Interviewer: The target is the META domain protein from Nitrososphaera: MKGNSNATNEELTAYAWQMRSFSLDGHDIIDVRDYEIALSVNRTQIDGRICNGFGGSVQYVNSSTIKGQQIAFTTALCTAPTRGPIMMEVEDAFKNGLNNGMTISKEGDTLVLKDVVTNSTFTYGKPQQ

The starting nanobody, numbered sequentially, is: QVQLVESGGGLVQAGGSLRLSCAASGIISSINIMGWYRQAPGKERELVAGILSRSNITYYADSVKGRFTISRDNAKNTVYLQMNSLKPEDTAVYYCAAFRLLGKLTEYWGQGTQVTVSS

Co-folded model of the target and the binder:
Amino acid sequence: MKGNSNATNEELTAYAWQMRSFSLDGHDIIDVRDYEIALSVNRTQIDGRICNGFGGSVQYVNSSTIKGQQIAFTTALCTAPTRGPIMMEVEDAFKNGLNNGMTISKEGDTLVLKDVVTNSTFTYGKPQQ
Amino acid sequence: QVQLVESGGGLVQAGGSLRLSCAASGIISSINIMGWYRQAPGKERELVAGILSRSNITYYADSVKGRFTISRDNAKNTVYLQMNSLKPEDTAVYYCAAFRLLGKLTEYWGQGTQVTVSS
Repeated sequence: MKGNSNATNEELTAYAWQMRSFSLDGHDIIDVRDYEIALSVNRTQIDGRICNGFGGSVQYVNSSTIKGQQIAFTTALCTAPTRGPIMMEVEDAFKNGLNNGMTISKEGDTLVLKDVVTNSTFTYGKPQQ
Repeated sequence: QVQLVESGGGLVQAGGSLRLSCAASGIISSINIMGWYRQAPGKERELVAGILSRSNITYYADSVKGRFTISRDNAKNTVYLQMNSLKPEDTAVYYCAAFRLLGKLTEYWGQGTQVTVSS
């Protein structure tokens, strides 16, 4: 039995989450541990950084699925030479997930968000060091 | 609504250090992100460092990692940028920015402070 109940506020706030991997459309896992992509979330609020900083509210649309509410991103250029294109792809997919709805679950020390429409998957762990 | 006042810029030799300060005033309770940006002549303004108000997550441009540190003093509503191991390529006008992220992006910018790093 996994992932069907709401994560508690304590589970969600356990760490300043760092993204470990990204999977676009359920295919090809990309390791992003060195990209410094961070998430802070509780039962009502979400903020973080992918390329840009972002923040807003979350609304549970069922027991394990959130949608973003009043979300905005800063507008800095994401032009890092080696990782910029991947970070833009992650950011675009994450925006889509907040609009489509994402399941959110905690499995041990990982937090997993998955877009219910596209299957894009964002896997976070506790901060390194 | 929000006023940002930078200080601490100046002329410094390569390898030196400077500390920038940004004092925020006004209706600041809804500010989600504060940060530092810089713009050199003929270039687009670029991110230097940011700090998220709720979580205190910090982040940096690749070009400044390990050399610059952003921090915040909540009691003084002030954000700092400690700049170490400065290089001539760090020469720019440095801007403090504050962002309100409530369904739309609202940006507040300081007037900027010049940092010049001589070789």

Designer: All structures and binding outcomes here are computed predictions, not laboratory measurements.

Interviewer: The first candidate gives the binder threonine in place of Ile33 in CDR1 and leucine in place of Ser53 in CDR2. What happens?

Designer: The pair is predicted to impair binding severely. Ile33 originally rests against target Gly53, while Ser53 has no steady partner. The mutant cannot be placed reliably on the target, so neither its contacts nor the responsible mutation can be identified. The start remains the parent sequence.

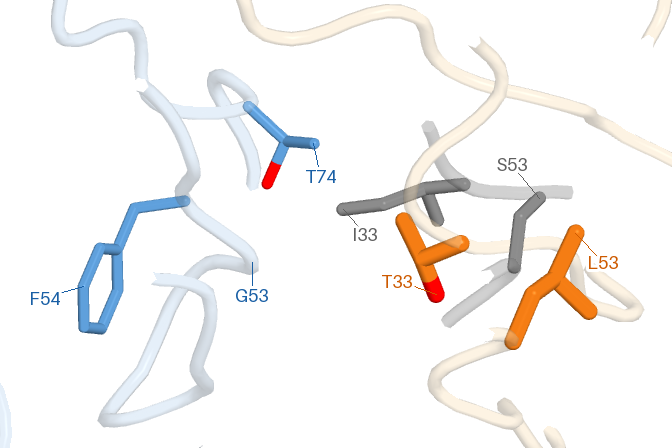
Threonine in place of Ile33 and leucine in place of Ser53, with old side chains gray, new ones orange, and target Gly53, Phe54 and Thr74 blue. Throughout, dashed lines are the polar contacts of just the one model drawn; only those that persist from model to model count as bonds in the text.

Interviewer: What about methionine in place of Arg54 in CDR2, with leucine in place of Lys104 in CDR3?

Designer: This is predicted to improve binding, and both mutations enter the parent sequence. Arg54 hydrogen-bonds to target Ser40 and forms a salt bridge with Asp47. Methionine gives these up but lies across target Ser40, Gln45, Ile46 and Asp47, and the backbones of binder Met54 and Ser55 now hydrogen-bond to Asp47. A flexible, nonpolar side chain may let the loop settle against these strands. Position 104 only grazes target Ala72 either way, though its contribution cannot be separated.

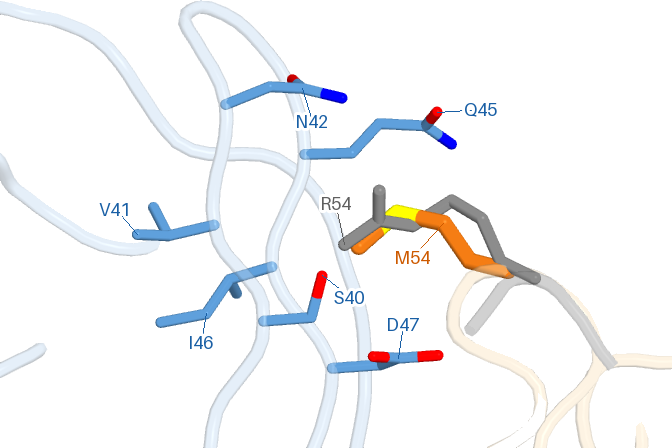
Methionine in place of Arg54, beside target Ser40, Gln45, Ile46 and Asp47.

Interviewer: And tyrosine in place of Ile57 in CDR2, with alanine in place of Gly103 in CDR3?

Designer: Together they are predicted to be advantageous, and both are kept. Ile57 touches target Ala16, Ala38 and Leu39, whereas tyrosine retains only Ala38. Ala103 loses glycine's backbone hydrogen bond to target Gln70. Elsewhere, binder Ile33 gains target Thr74, binder Asp62 trades target Arg83 for Thr82, and binder Leu101 and Leu105 leave target Phe54 and Thr74, respectively. These mixed changes do not readily explain the gain.

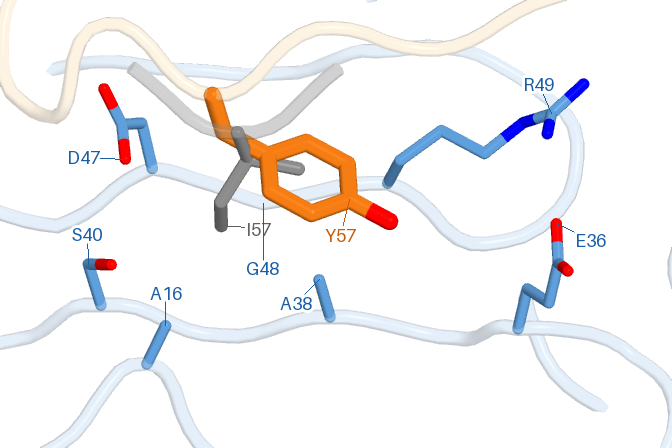
Tyrosine in place of Ile57, near target Ala16, Ala38 and Arg49.

Interviewer: How does the binder fare with tyrosine in place of Met54 and, in CDR3, serine in place of Phe99?

Designer: The candidate is predicted to be highly damaging and is dropped. In the parent sequence, Met54 fits against the target strands around Asp47, and Phe99 covers target Thr74. No dependable complex emerges afterward. A rigid ring might crowd the strands, or serine might leave Thr74 uncovered.

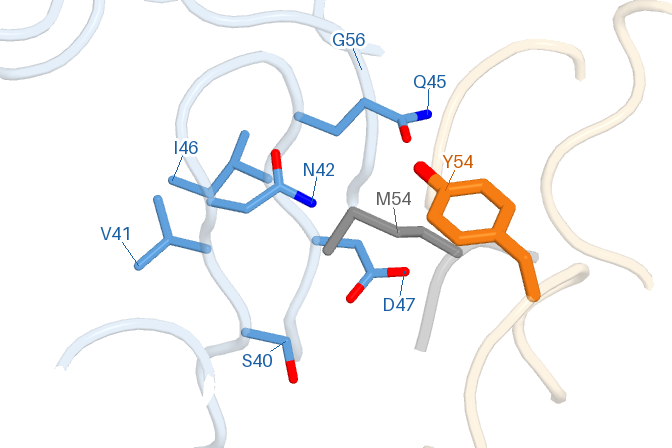
Tyrosine in place of Met54, overlaid on the parent pose near target Ser40, Gln45 and Asp47.

Interviewer: What does valine in place of Tyr57 do alone?

Designer: It is predicted to impair binding sharply, so tyrosine stays. Tyr57 leans on target Ala38, while the valine candidate has no clear binding position. Since isoleucine serves in earlier parents, a ring seems not to be essential, and valine may simply be too short.

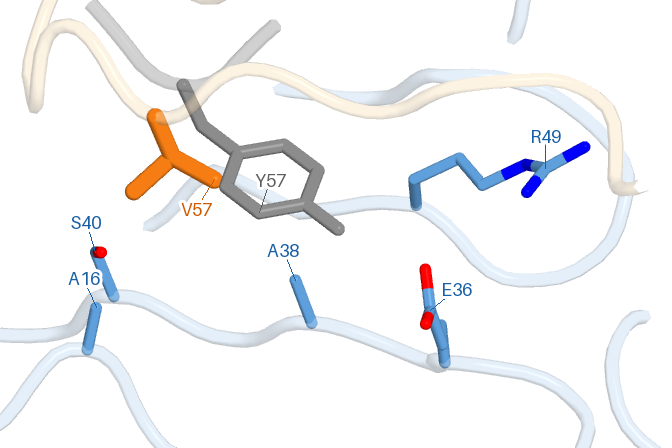
Valine in place of Tyr57, near target Ala16, Glu36 and Ala38.

Interviewer: And aspartate in place of Asn32, in CDR1?

Designer: That mutation is predicted to be very damaging and is discarded. Asn32 sits against target Gly55 and Ala72. Aspartate holds no lasting contact, and binder Leu101 also loses target Gln70 and Ile71. Asparagine and aspartate are similar in size, so the likely problem is a negative charge against an uncharged patch.

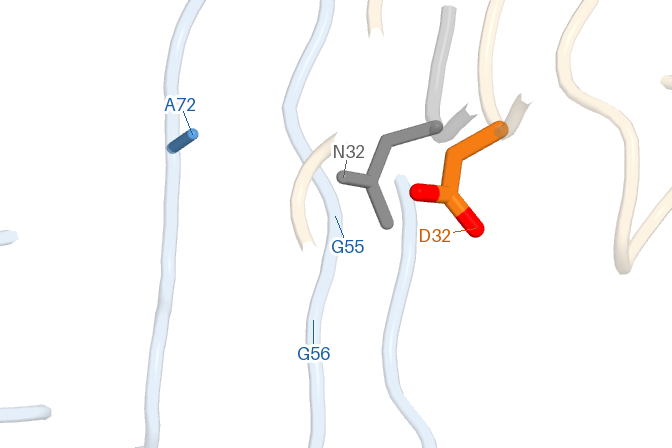
Aspartate in place of Asn32, beside target Gly55, Gly56 and Ala72.

Interviewer: Suppose CDR2 takes asparagine in place of Ser55 and histidine in place of Tyr57?

Designer: Binding is predicted to be greatly impaired, and the parent sequence stands. Ser55 hydrogen-bonds to target Asp47 through both backbone and side chain, and Tyr57 meets target Ala38. The mutant's placement is uncertain. Asparagine may disturb the bonding geometry, or the smaller, more polar histidine may suit Ala38 poorly.

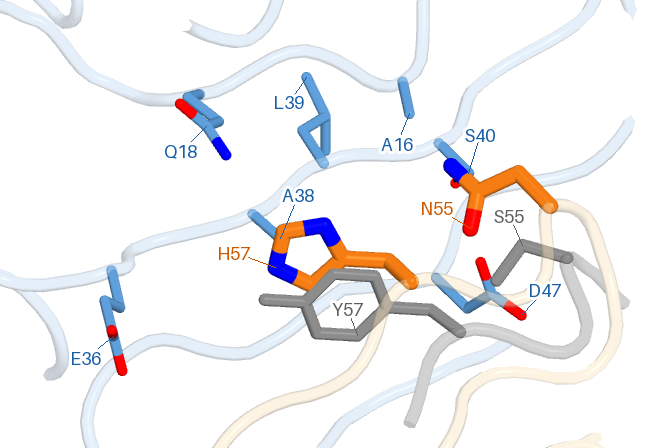
Asparagine in place of Ser55 and histidine in place of Tyr57, near target Ala38, Ser40 and Asp47.

Interviewer: What about tryptophan in place of Leu101, in CDR3?

Designer: This is predicted to improve binding greatly, and it joins the parent sequence. Leucine contacts target Gln70 and Ile71. Tryptophan keeps only Gln70, while binder Ile33 gains target Ala72. The broad indole ring may cover the glutamine better and help seat CDR1. That mechanism is an inference, but the gain belongs to this mutation alone.

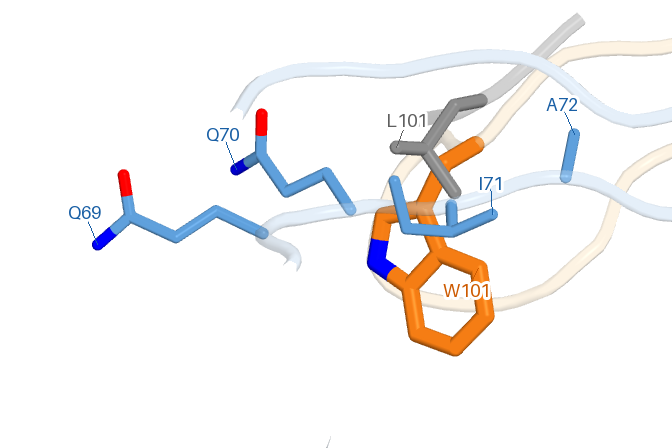
Tryptophan in place of Leu101, beside target Gln70, Ile71 and Ala72.

Interviewer: How about serine in place of Tyr59 in CDR2, with alanine in place of Phe99?

Designer: The combination is predicted to be severely damaging, so neither is kept. Tyr59 lies against target Arg49 and Gly53, and Phe99 against target Thr74. Without these rings, no convincing bound arrangement appears. Lost packing surface is a plausible cause, at either position or both.

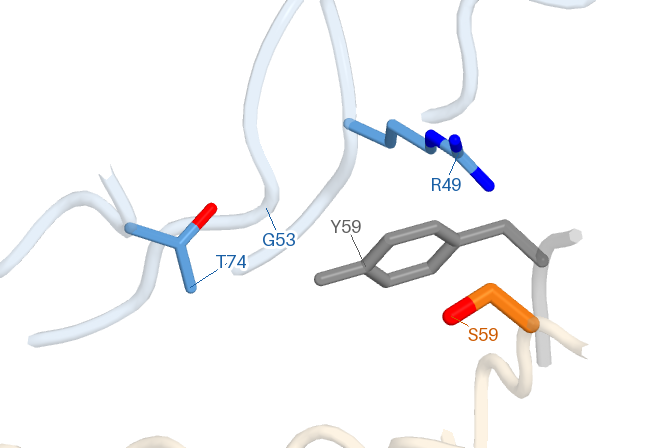
Serine in place of Tyr59, near target Arg49, Gly53 and Thr74.

Interviewer: And glycine in place of Ser53, with proline in place of Tyr59?

Designer: They are predicted to impair binding heavily and are set aside. Ser53 only brushes target Asp47, while Tyr59 supplies the packing on target Arg49 and Gly53. The new contacts cannot be trusted. Glycine loosens a backbone, and proline restricts it while removing the aromatic ring, so either could reshape CDR2.

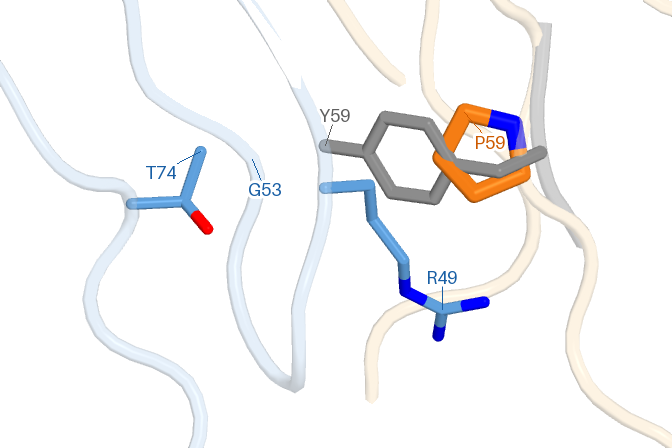
Proline in place of Tyr59, overlaid on the parent pose near target Arg49 and Gly53.

Interviewer: What follows from histidine in place of Leu52, in CDR2?

Designer: It is predicted to be strongly damaging, so leucine remains. Leu52 nestles against target Asp47 and Gly48, whereas the histidine candidate finds no reliable fit. A glycine leaves the strand's backbone exposed, and leucine probably covers that surface better than a rigid, polar ring does.

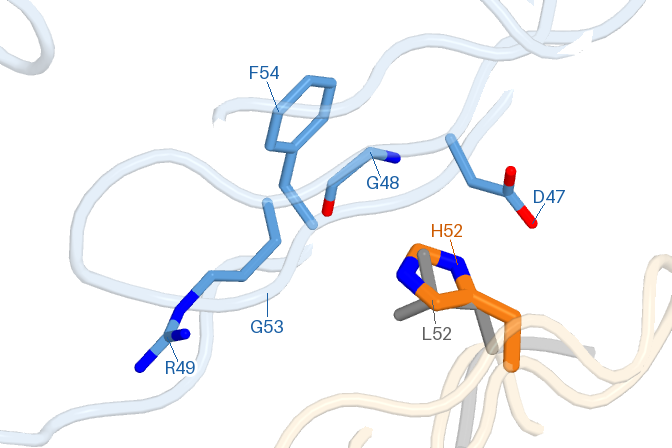
Histidine in place of Leu52, overlaid on the parent pose near target Asp47 and Gly48.

Interviewer: Take glycine in place of Ser55 and, in CDR3, lysine in place of Arg100. What then?

Designer: These are predicted to impair binding substantially and are not carried forward. Glycine removes the hydroxyl that bonds to target Asp47, while Arg100 merely skims target Ala72. That makes the serine loss the likelier cause, but with paired mutations and an unresolved complex, it remains a guess.

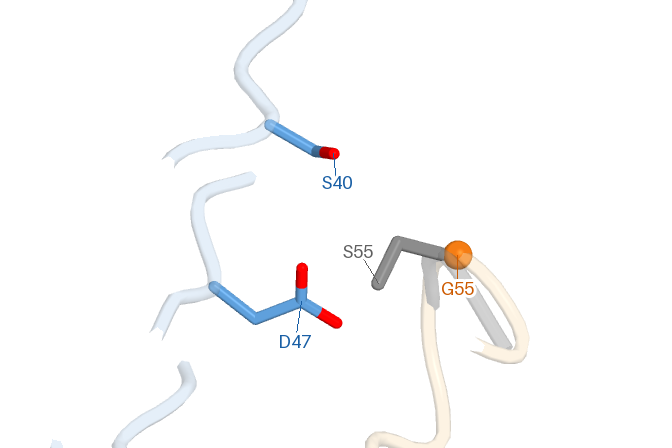
Glycine in place of Ser55, overlaid on the parent pose near target Ser40 and Asp47.

Interviewer: What about arginine in place of Tyr57, with methionine in place of Phe99?

Designer: This candidate is predicted to be very damaging, leaving the parent sequence unchanged. The original rings touch target Ala38 and Thr74, respectively, and their replacements yield no trustworthy pose. Charge beside the alanine may be unfavorable, or flexible methionine may substitute poorly for a flat ring.

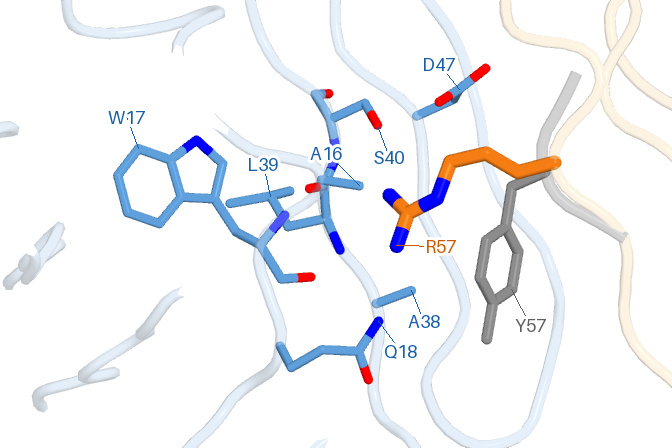
Arginine in place of Tyr57, overlaid on the parent pose near target Ala16, Ala38 and Asp47.

Interviewer: And leucine in place of Ile33, with lysine in place of Met54?

Designer: The pair is predicted to impair binding drastically and is rejected. Ile33 now touches target Gly53, Phe54, Ala72 and Thr74, and Met54 spans target Ser40 and Gln45 through Asp47. Where the mutant sits is unclear. Leucine's different branching could spoil a close fit, or lysine could put charge where nonpolar packing serves better.

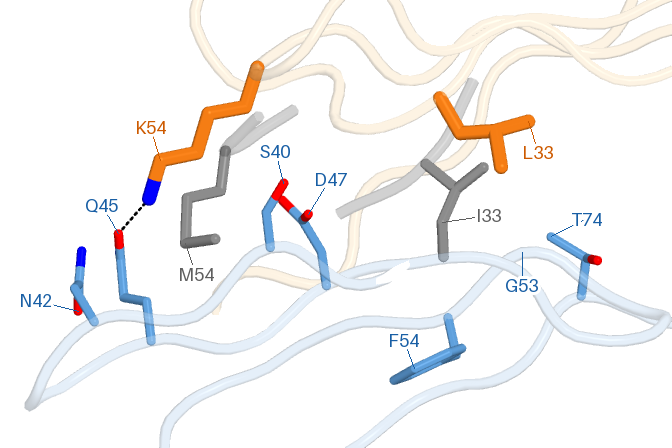
Leucine in place of Ile33 and lysine in place of Met54, near target Ser40, Asp47, Gly53 and Thr74.

Interviewer: How does tyrosine in place of Ile33 fare alongside glycine in place of Phe99?

Designer: Together they are predicted to be highly damaging, and neither is adopted. Both original side chains meet target Thr74, and the candidate has no credible docking position. Tyrosine may overfill isoleucine's space, while glycine removes the neighboring ring entirely.

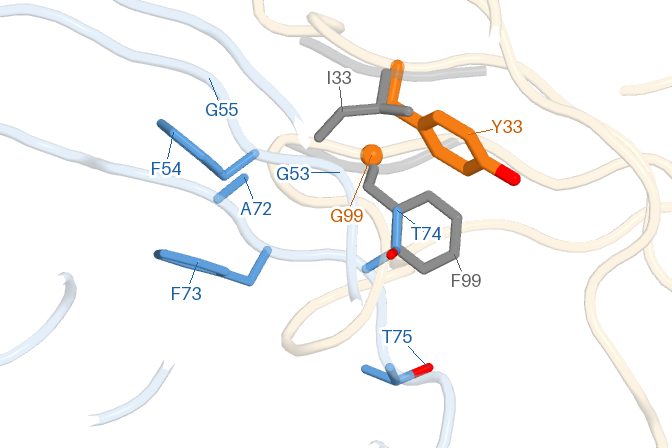
Tyrosine in place of Ile33 and glycine in place of Phe99, overlaid on the parent pose near target Gly53, Ala72 and Thr74.

Interviewer: Which candidate is best overall?

Designer: The one carrying Met54, Tyr57, Trp101, Ala103 and Leu104. It is predicted to bind far better than the start, with a confidently modelled interface: QVQLVESGGGLVQAGGSLRLSCAASGIISSINIMGWYRQAPGKERELVAGILSMSNYTYYADSVKGRFTISRDNAKNTVYLQMNSLKPEDTAVYYCAAFRWLALLTEYWGQGTQVTVSS

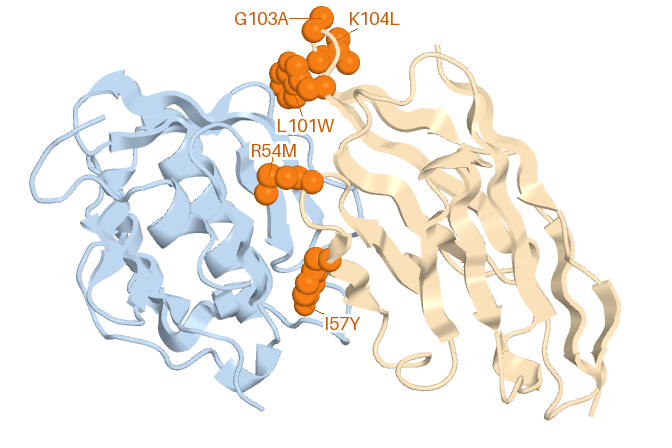
The final complex, with the target pale blue, the binder pale orange, and side chains differing from the start as orange spheres.

Interviewer: What does this target want from a binder?

Designer: The predictions favor mostly uncharged packing, supported by hydrogen bonds to target Asp47. In the binder's CDR2, that means aliphatic Leu52, flexible nonpolar Met54 and the small hydroxyl of Ser55 around that aspartate, with Tyr57 reaching target Ala38 and Tyr59 against target Arg49. In CDR1, neutral Asn32 and branched Ile33 cover the patch around target Gly55 and Ala72. In CDR3, aromatic Phe99 and Trp101 meet target Thr74 and Gln70, while framework Lys65 adds a salt bridge to target Glu36.

The clearest evidence comes from single mutations, which favor tryptophan at binder position 101 and argue against aspartate at 32, histidine at 52 and valine at 57. Replacing Ile33, Ser55, Tyr59 or Phe99 also looks unfavorable, though those predictions all come from paired mutations.